# Nanobody mutations at the SaV-like interface

The starting design was a nanobody (VHH) modelled against the helices of the target, SaV-like. Structures and binding effects described here were computed, not measured.

Target sequence: MSGGHFNYKQIVLLDMADDIGSAIFNNDSTEKDMFGDNIGNRYSPETIAEFEKAVKALKLAYVYAQRIDWLLSGDDGEDSFHKRLQAQLGELK

Starting nanobody: QVQLQESGGGSVQAGGSLKLSCAASGRTDGIYAMGWFRQAPGQDREFVATITLLGRTFYADSVKGRFTISRDNAKNTGYLQMNSLKPEDTAVYYCAAAGLFLNPRSGKYDYWGQGTQVTVSS

Folding the sequences together gives this model.
């Protein structure tokens, strides 16, 4: 349950991560839009690797912002904050 | 610990429709993505669709325009509306769920249901 300390602005980080994820997903697609252009951007694997790093970075920032939001809002105490933070950071590996 | 239970499978004639449901229970607060996969006999498990917590959807090309994935976050339930069904859609359909760091291309889902049979006859 969110505490609302940041007025929920941290969700933008997750939304941007989802949008970049869509670009990664569609990169090699041969599907065409209504003008006959590929929906996939055909970026190199090297470039897509940077996109994947960006998704992880945005999700990491979201995790910290969300944990701090719950702590500053009083929804977590310090013990719960550290426990939940470590659990979510562990998922990153 | 998350348990996923599919429902809504069955038999239908080609051109028909079915709606699958996937109810999540247990510690559902860590679920970021809910998705559907399918496996026909003798074939590898195939990605069908996924939806994120924020409502972003991803579809396999073979189902685009025919299938619609959705979720009700308050009920921890995902749905797959399957329209214009074809015999090649015949498979066991599996619900899957994953945490925040799901990679959109390589997608490693952490939790799986037991599967529900969908059979489409001509």
């Amino acid at each position: 349950m969110s505490g609302g300390h940041f007025n929920y602005k941290q969700i933008v980080l997750l939304d941007m991560a989802d949008d970049i994820g869509s670009a990664i997903f569609n990169n090699d697609s041969t599907e065409k839009d209504m003008f006959g252009d590929n929906i996939g951007n055909r970026y190199s694997p090297e470039t897509i690797a940077e996109f994947e790093k960006a998704v992880k970075a945005l999700k990491l920032a979201y995790v910290y912002a969300q944990r701090i939001d719950w702590l500053l809002s009083g929804d977590d105490g310090e013990d719960s904050f550290h426990k939940r933070l470590q659990a979510q950071l562990g998922e990153l590996k | 610990q998350v348990q996923l239970q599919e429902s809504g499978g069955g038999s239908v004639q080609a051109g028909g429709s079915l709606k699958l449901s996937c109810a999540a229970s247990g510690r559902t607060d860590g679920i970021y993505a809910m998705g559907w996969f399918r496996q026909a006999p003798g074939q590898d498990r195939e990605f069908v669709a996924t939806i994120t917590l924020l409502g972003r959807t991803f579809y396999a090309d073979s189902v685009k325009g025919r299938f619609t994935i959705s979720r009700d976050n308050a009920k921890n339930t995902g749905y797959l509306q399957m329209n214009s069904l074809k015999p090649e859609d015949t498979a066991v359909y599996y619900c899957a769920a994953a945490g925040l760091f799901l990679n959109p291309r390589s997608g490693k889902y952490d939790y799986w249901g037991q599967g529900t049979q969908v059979t489409v006859s001509s």

Numbering runs sequentially along each chain, without an antibody scheme. Binder Y32 (CDR1) and T52 (CDR2) hydrogen-bonded to target D18, and binder R56 formed a salt bridge with target D19. Binder F47 and F58 lay against target F25, while CDR3 reached target K59, V63, E91 and L92. Each round mutated the baseline, the best design so far.

## Round 1: F58→Y and F101→Y

Binder F58 (CDR2) rested on target G21, S22 and F25, and binder F101 (CDR3) on target K59, V63, E91 and L92. The predicted effect was negative. No reliable pose emerged; either added hydroxyl may have been hard to bury.

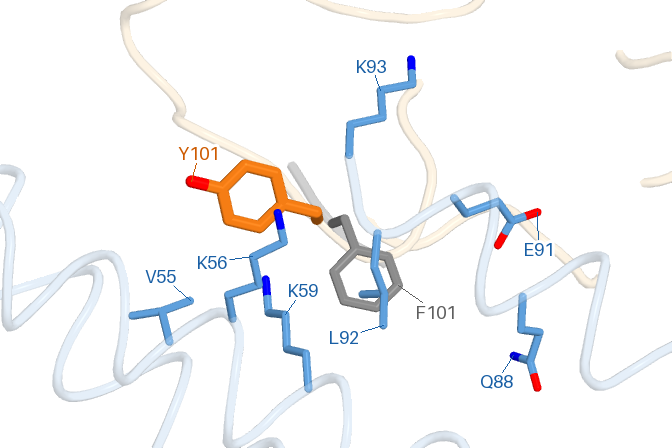
F101→Y near target K59, E91 and L92, with the old side chain gray, the new one orange and target residues blue. Throughout, dashed lines are the polar contacts of just the one model drawn; some don't hold up in repeat predictions, and the text doesn't count them.

## Round 2: F101→I

Isoleucine replaced the ring lying against target K59, V63, E91 and L92. This design ranked higher and became the baseline. I101 made only a backbone hydrogen bond to target K59, but the pose shifted: binder L100 gained target L92 and binder Y32 bonded to the target D15 backbone, while binder T52 lost its bond to target D18. The smaller residue may have let the nanobody settle differently.

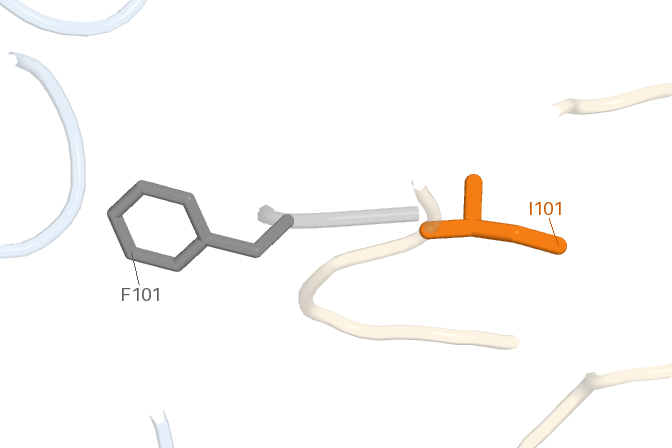
F101→I, with the old binder laid onto the new pose and no target residue close enough to draw.

## Round 3: L53→F and P104→E

Binder L53 (CDR2) touched target I11, and binder P104 (CDR3) grazed target D18 and K59. Computed binding went down sharply, leaving no dependable pose. Glutamate could have been repelled by target D18, though the larger ring at 53 may also have mattered.

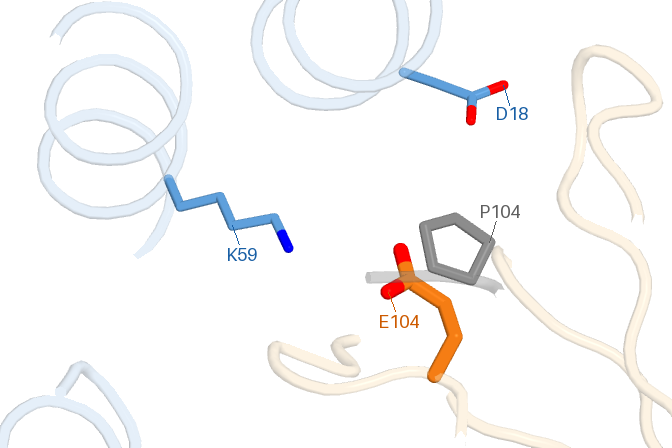
P104→E beside target D18 and K59.

## Round 4: R27→Q and L102→R

Binder R27 (CDR1) sat near the like-charged target R84. Binder L102 (CDR3) leaned on target K56 and made a backbone hydrogen bond to target K59. The pair scored far below the baseline, and its placement was uncertain. An arginine beside two lysines plausibly cost more than removing the other repulsion saved.

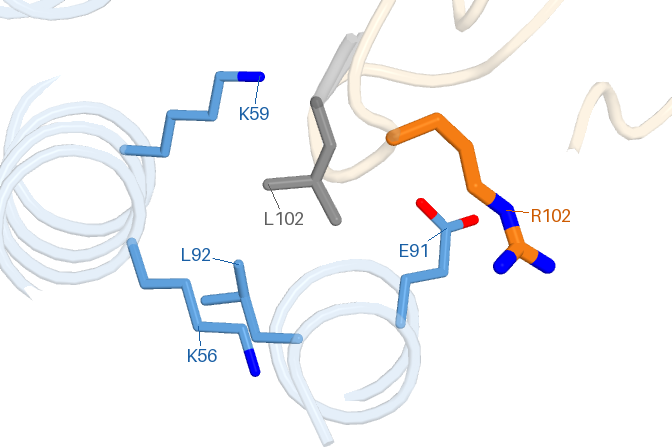
L102→R near target K56 and K59.

## Round 5: D29→V and L54→Y

Binder D29 (CDR1) brushed target M1 and S2, while binder L54 (CDR2) sat against target I11 and D15. The predicted effect was strongly negative. The model found no convincing pose; tyrosine may have been too bulky, but neither mutation was tested alone.

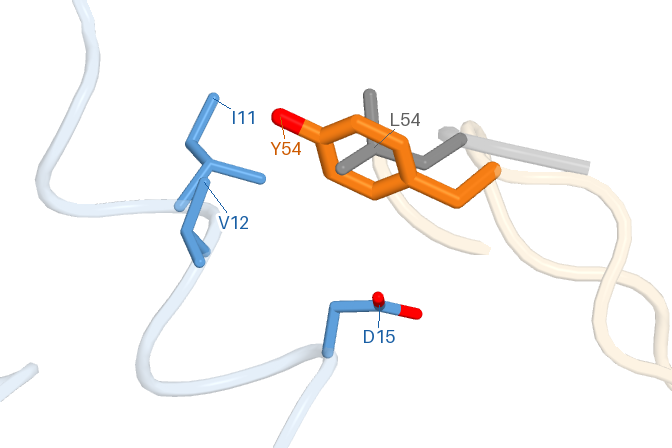
L54→Y beside target I11, V12 and D15.

## Round 6: L53→I and I101→F

Binder L53 contacted target I11, and binder I101 had its backbone bond to target K59. The variant ranked lower. In a shifted pose, I53 only skimmed target L14, while F101 spread across target K56, K59, L60, V63, E91 and L92. Contacts gained in round 2 disappeared, suggesting that the ring's packing came at a cost elsewhere.

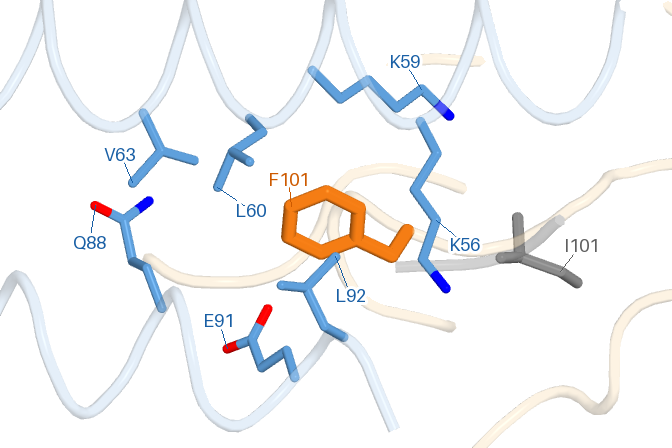
I101→F near target K59, V63 and L92, with the old binder laid onto the new pose.

## Round 7: R56→K

Binder R56 (CDR2) formed salt bridges with target D15 and D19 and lay against target D18. With lysine, computed binding fell steeply and no pose was trustworthy. Positive charge alone was evidently insufficient; arginine's broad guanidinium group can probably span two aspartates better than lysine's single amine.

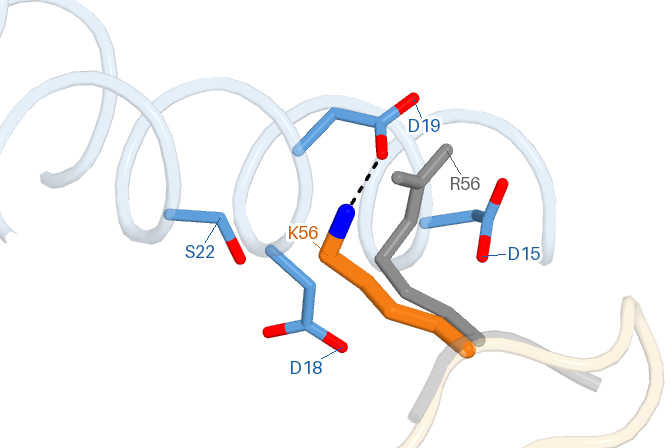
R56→K among target D15, D18, D19 and S22.

## Round 8: I101→N and G107→L

Binder I101 held its backbone bond to target K59, and binder G107 (CDR3) had no lasting target contact. The predicted effect was positive, and both mutations were carried forward. The pose moved, with N101 just reaching target E91 and L92, and L107 joining binder F47 on target F25. Covering that aromatic ring may have helped, as may a polar residue at 101.

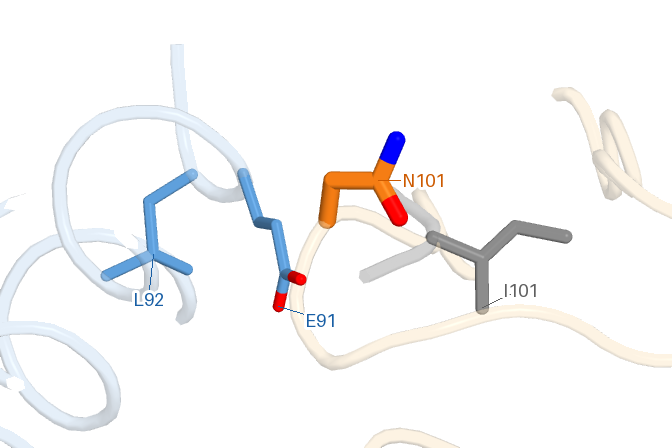
I101→N near target E91 and L92, with the old binder laid onto the new pose.

## Round 9: R56→E and L100→I

Binder R56 bridged target D15 and D19. Binder L100 (CDR3) nestled against target K59 and L92, with a backbone bond to the lysine. This design ranked far lower and could not be placed reliably. Glutamate facing the aspartates was the likely problem, although isoleucine's branching could have contributed.

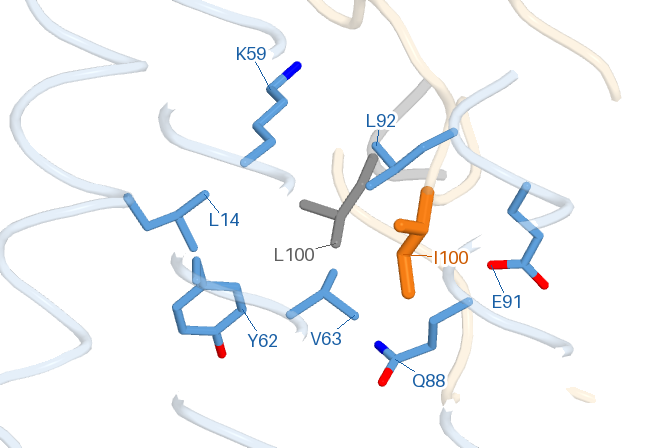
L100→I near target K59 and L92, with the variant laid onto the earlier design's pose.

## Round 10: L53→I and N101→F

Binder L53 lightly touched target L14, as binder N101 did target E91 and L92. Computed binding went down. I53 kept the same faint contact, while F101 covered target K59, L60, V63, E91 and L92. The added packing did not explain the decline.

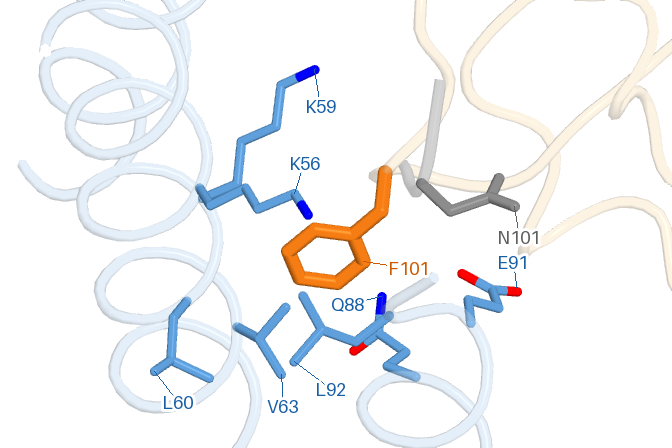
N101→F among target K59, L60, V63, E91 and L92.

## Round 11: N101→F and L102→V

Binder N101 sat at the edge of target E91 and L92, and binder L102 made a backbone bond to target K59. The variant scored below the baseline. In a changed pose, F101 bonded to target K59 and V102 met target E52, K56 and K93. Binder L100 lost its bond to target K59, and binder R105 left target I24 and I48, losses that may have outweighed the gains.

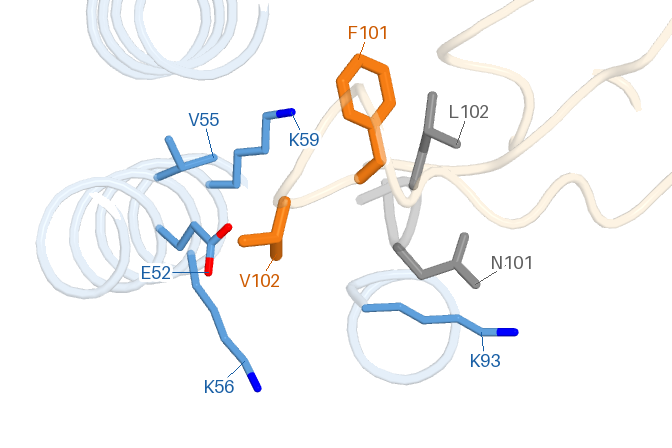
L102→V and N101→F near target E52, K56, K59 and K93, with the old binder laid onto the new pose.

## Round 12: T52→I and P104→F

Binder T52 hydrogen-bonded to target D18, and binder P104 now rested on target G21 and I24. Computed binding went up, making this the baseline. I52 lost the hydrogen bond but stayed against target D18, while F104 kept proline's contacts and added target V55. The ring probably filled the nonpolar space beside the glycine, though the two mutations' contributions were not separated.

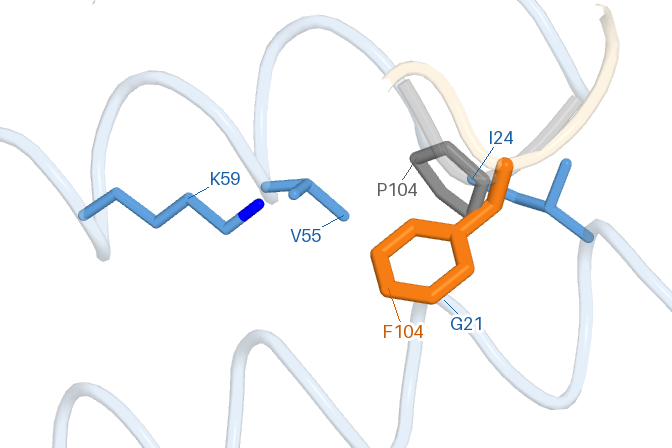
P104→F beside target G21, I24 and V55.

## Round 13: L100→F and F104→Y

Binder L100 lay on target K59 and L92, with backbone bonds to target K59 and E91. Binder F104 covered target G21, I24 and V55. The predicted effect was negative. F100 reached target Y62 and V63 but lost the bond to target E91, and Y104 no longer touched target V55. Either loss could have been responsible.

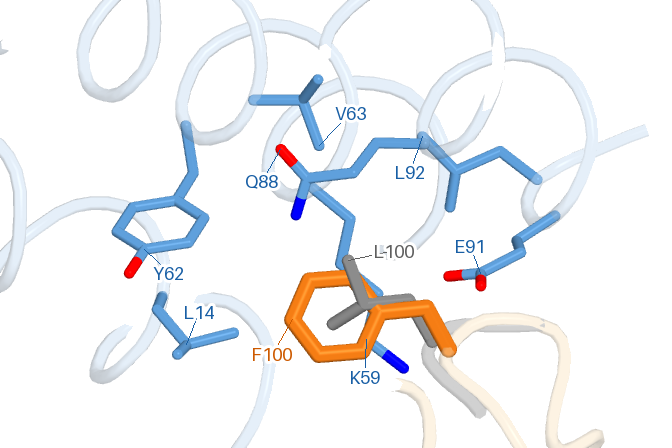
L100→F among target K59, Y62, V63 and L92.

## Round 14: L53→F and N101→R

Binder L53 grazed target L14, and binder N101 touched target E91. The pair ranked far lower, without a credible pose. A possible salt bridge to target E91 did not rescue it. Phenylalanine at 53 also featured in round 3, which made it a suspect without isolating it.

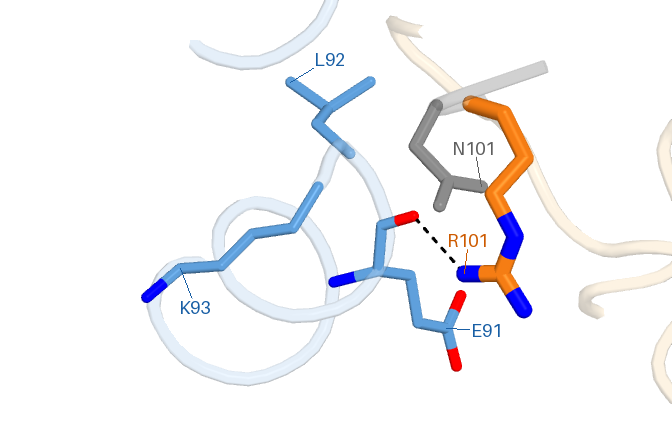
N101→R near target E91, L92 and K93.

## Round 15: G30→T and F104→E

Binder G30 (CDR1) made glancing contact with target E91, while binder F104 occupied the patch at target G21, I24 and V55. The design scored far below the baseline, and its pose was unresolved. Charge on that nonpolar patch seemed the likelier cause, though losing glycine could have strained CDR1.

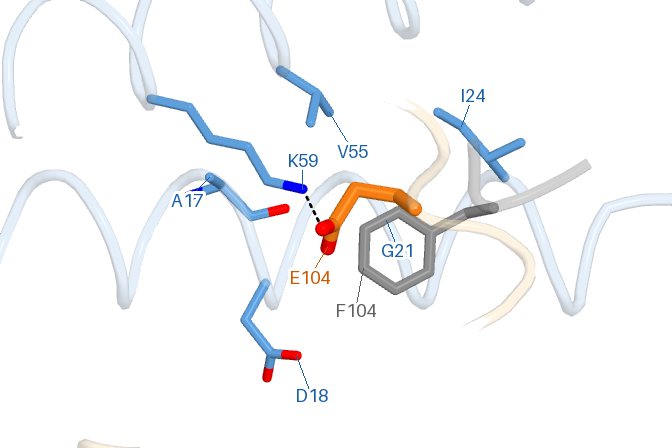
F104→E near target D18, G21, I24 and V55.

## Round 16: F104→D

Aspartate alone replaced the ring on target G21, I24 and V55. The predicted effect was strongly negative, with no reliable placement. A short, charged side chain probably gave up hydrophobic packing and was costly to bury, consistent with the glutamate variants in rounds 3 and 15.

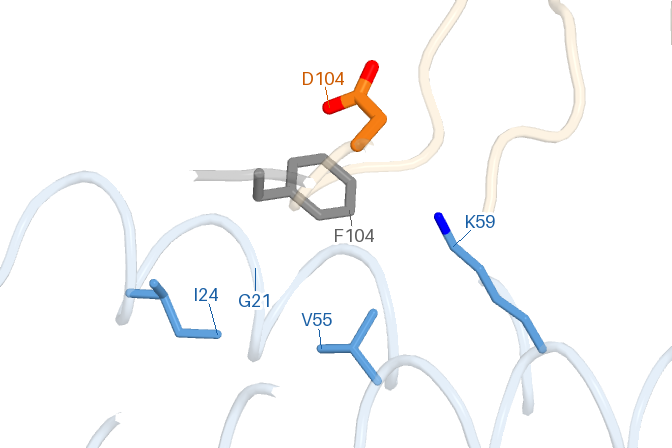
F104→D beside target G21, I24, V55 and K59.

## The final design

The best design came from round 12 and carried T52→I, F101→N, P104→F and G107→L. It ranked far above the start, with a confidently predicted interface.

Final sequence: QVQLQESGGGSVQAGGSLKLSCAASGRTDGIYAMGWFRQAPGQDREFVATIILLGRTFYADSVKGRFTISRDNAKNTGYLQMNSLKPEDTAVYYCAAAGLNLNFRSLKYDYWGQGTQVTVSS

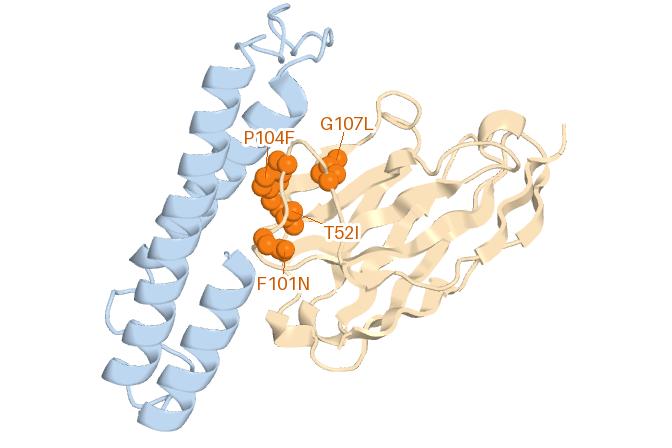
The final complex, with the target pale blue, the binder pale orange and side chains that differ from the start as orange spheres.

## What the target wants from a binder

The predictions favored arginine at binder position 56, bridging target D15 and D19; even lysine ranked far lower. They also favored nonpolar cover for target G21, I24, V55 and F25, supplied by binder F104, L107, F47 and F58, although F104 and L107 each arrived with a second mutation.

Around this core, binder Y32 hydrogen-bonded to target D18, with binder I52 alongside, and binder L54 covered target I11, L14 and D15. Binder L100 fitted against target K59 and L92 and made backbone bonds to target K59 and E91. Binder R105 and K64 formed salt bridges with target E52 and E31, respectively.

At binder position 101, the predictions preferred a modest side chain, isoleucine or asparagine, despite phenylalanine's wider contacts. They argued most clearly against replacing binder R56 or putting an acid at 104. On the weaker evidence of paired mutations, they also disfavored aromatic residues at binder 53, 54 and 100, and arginine at 101 or 102.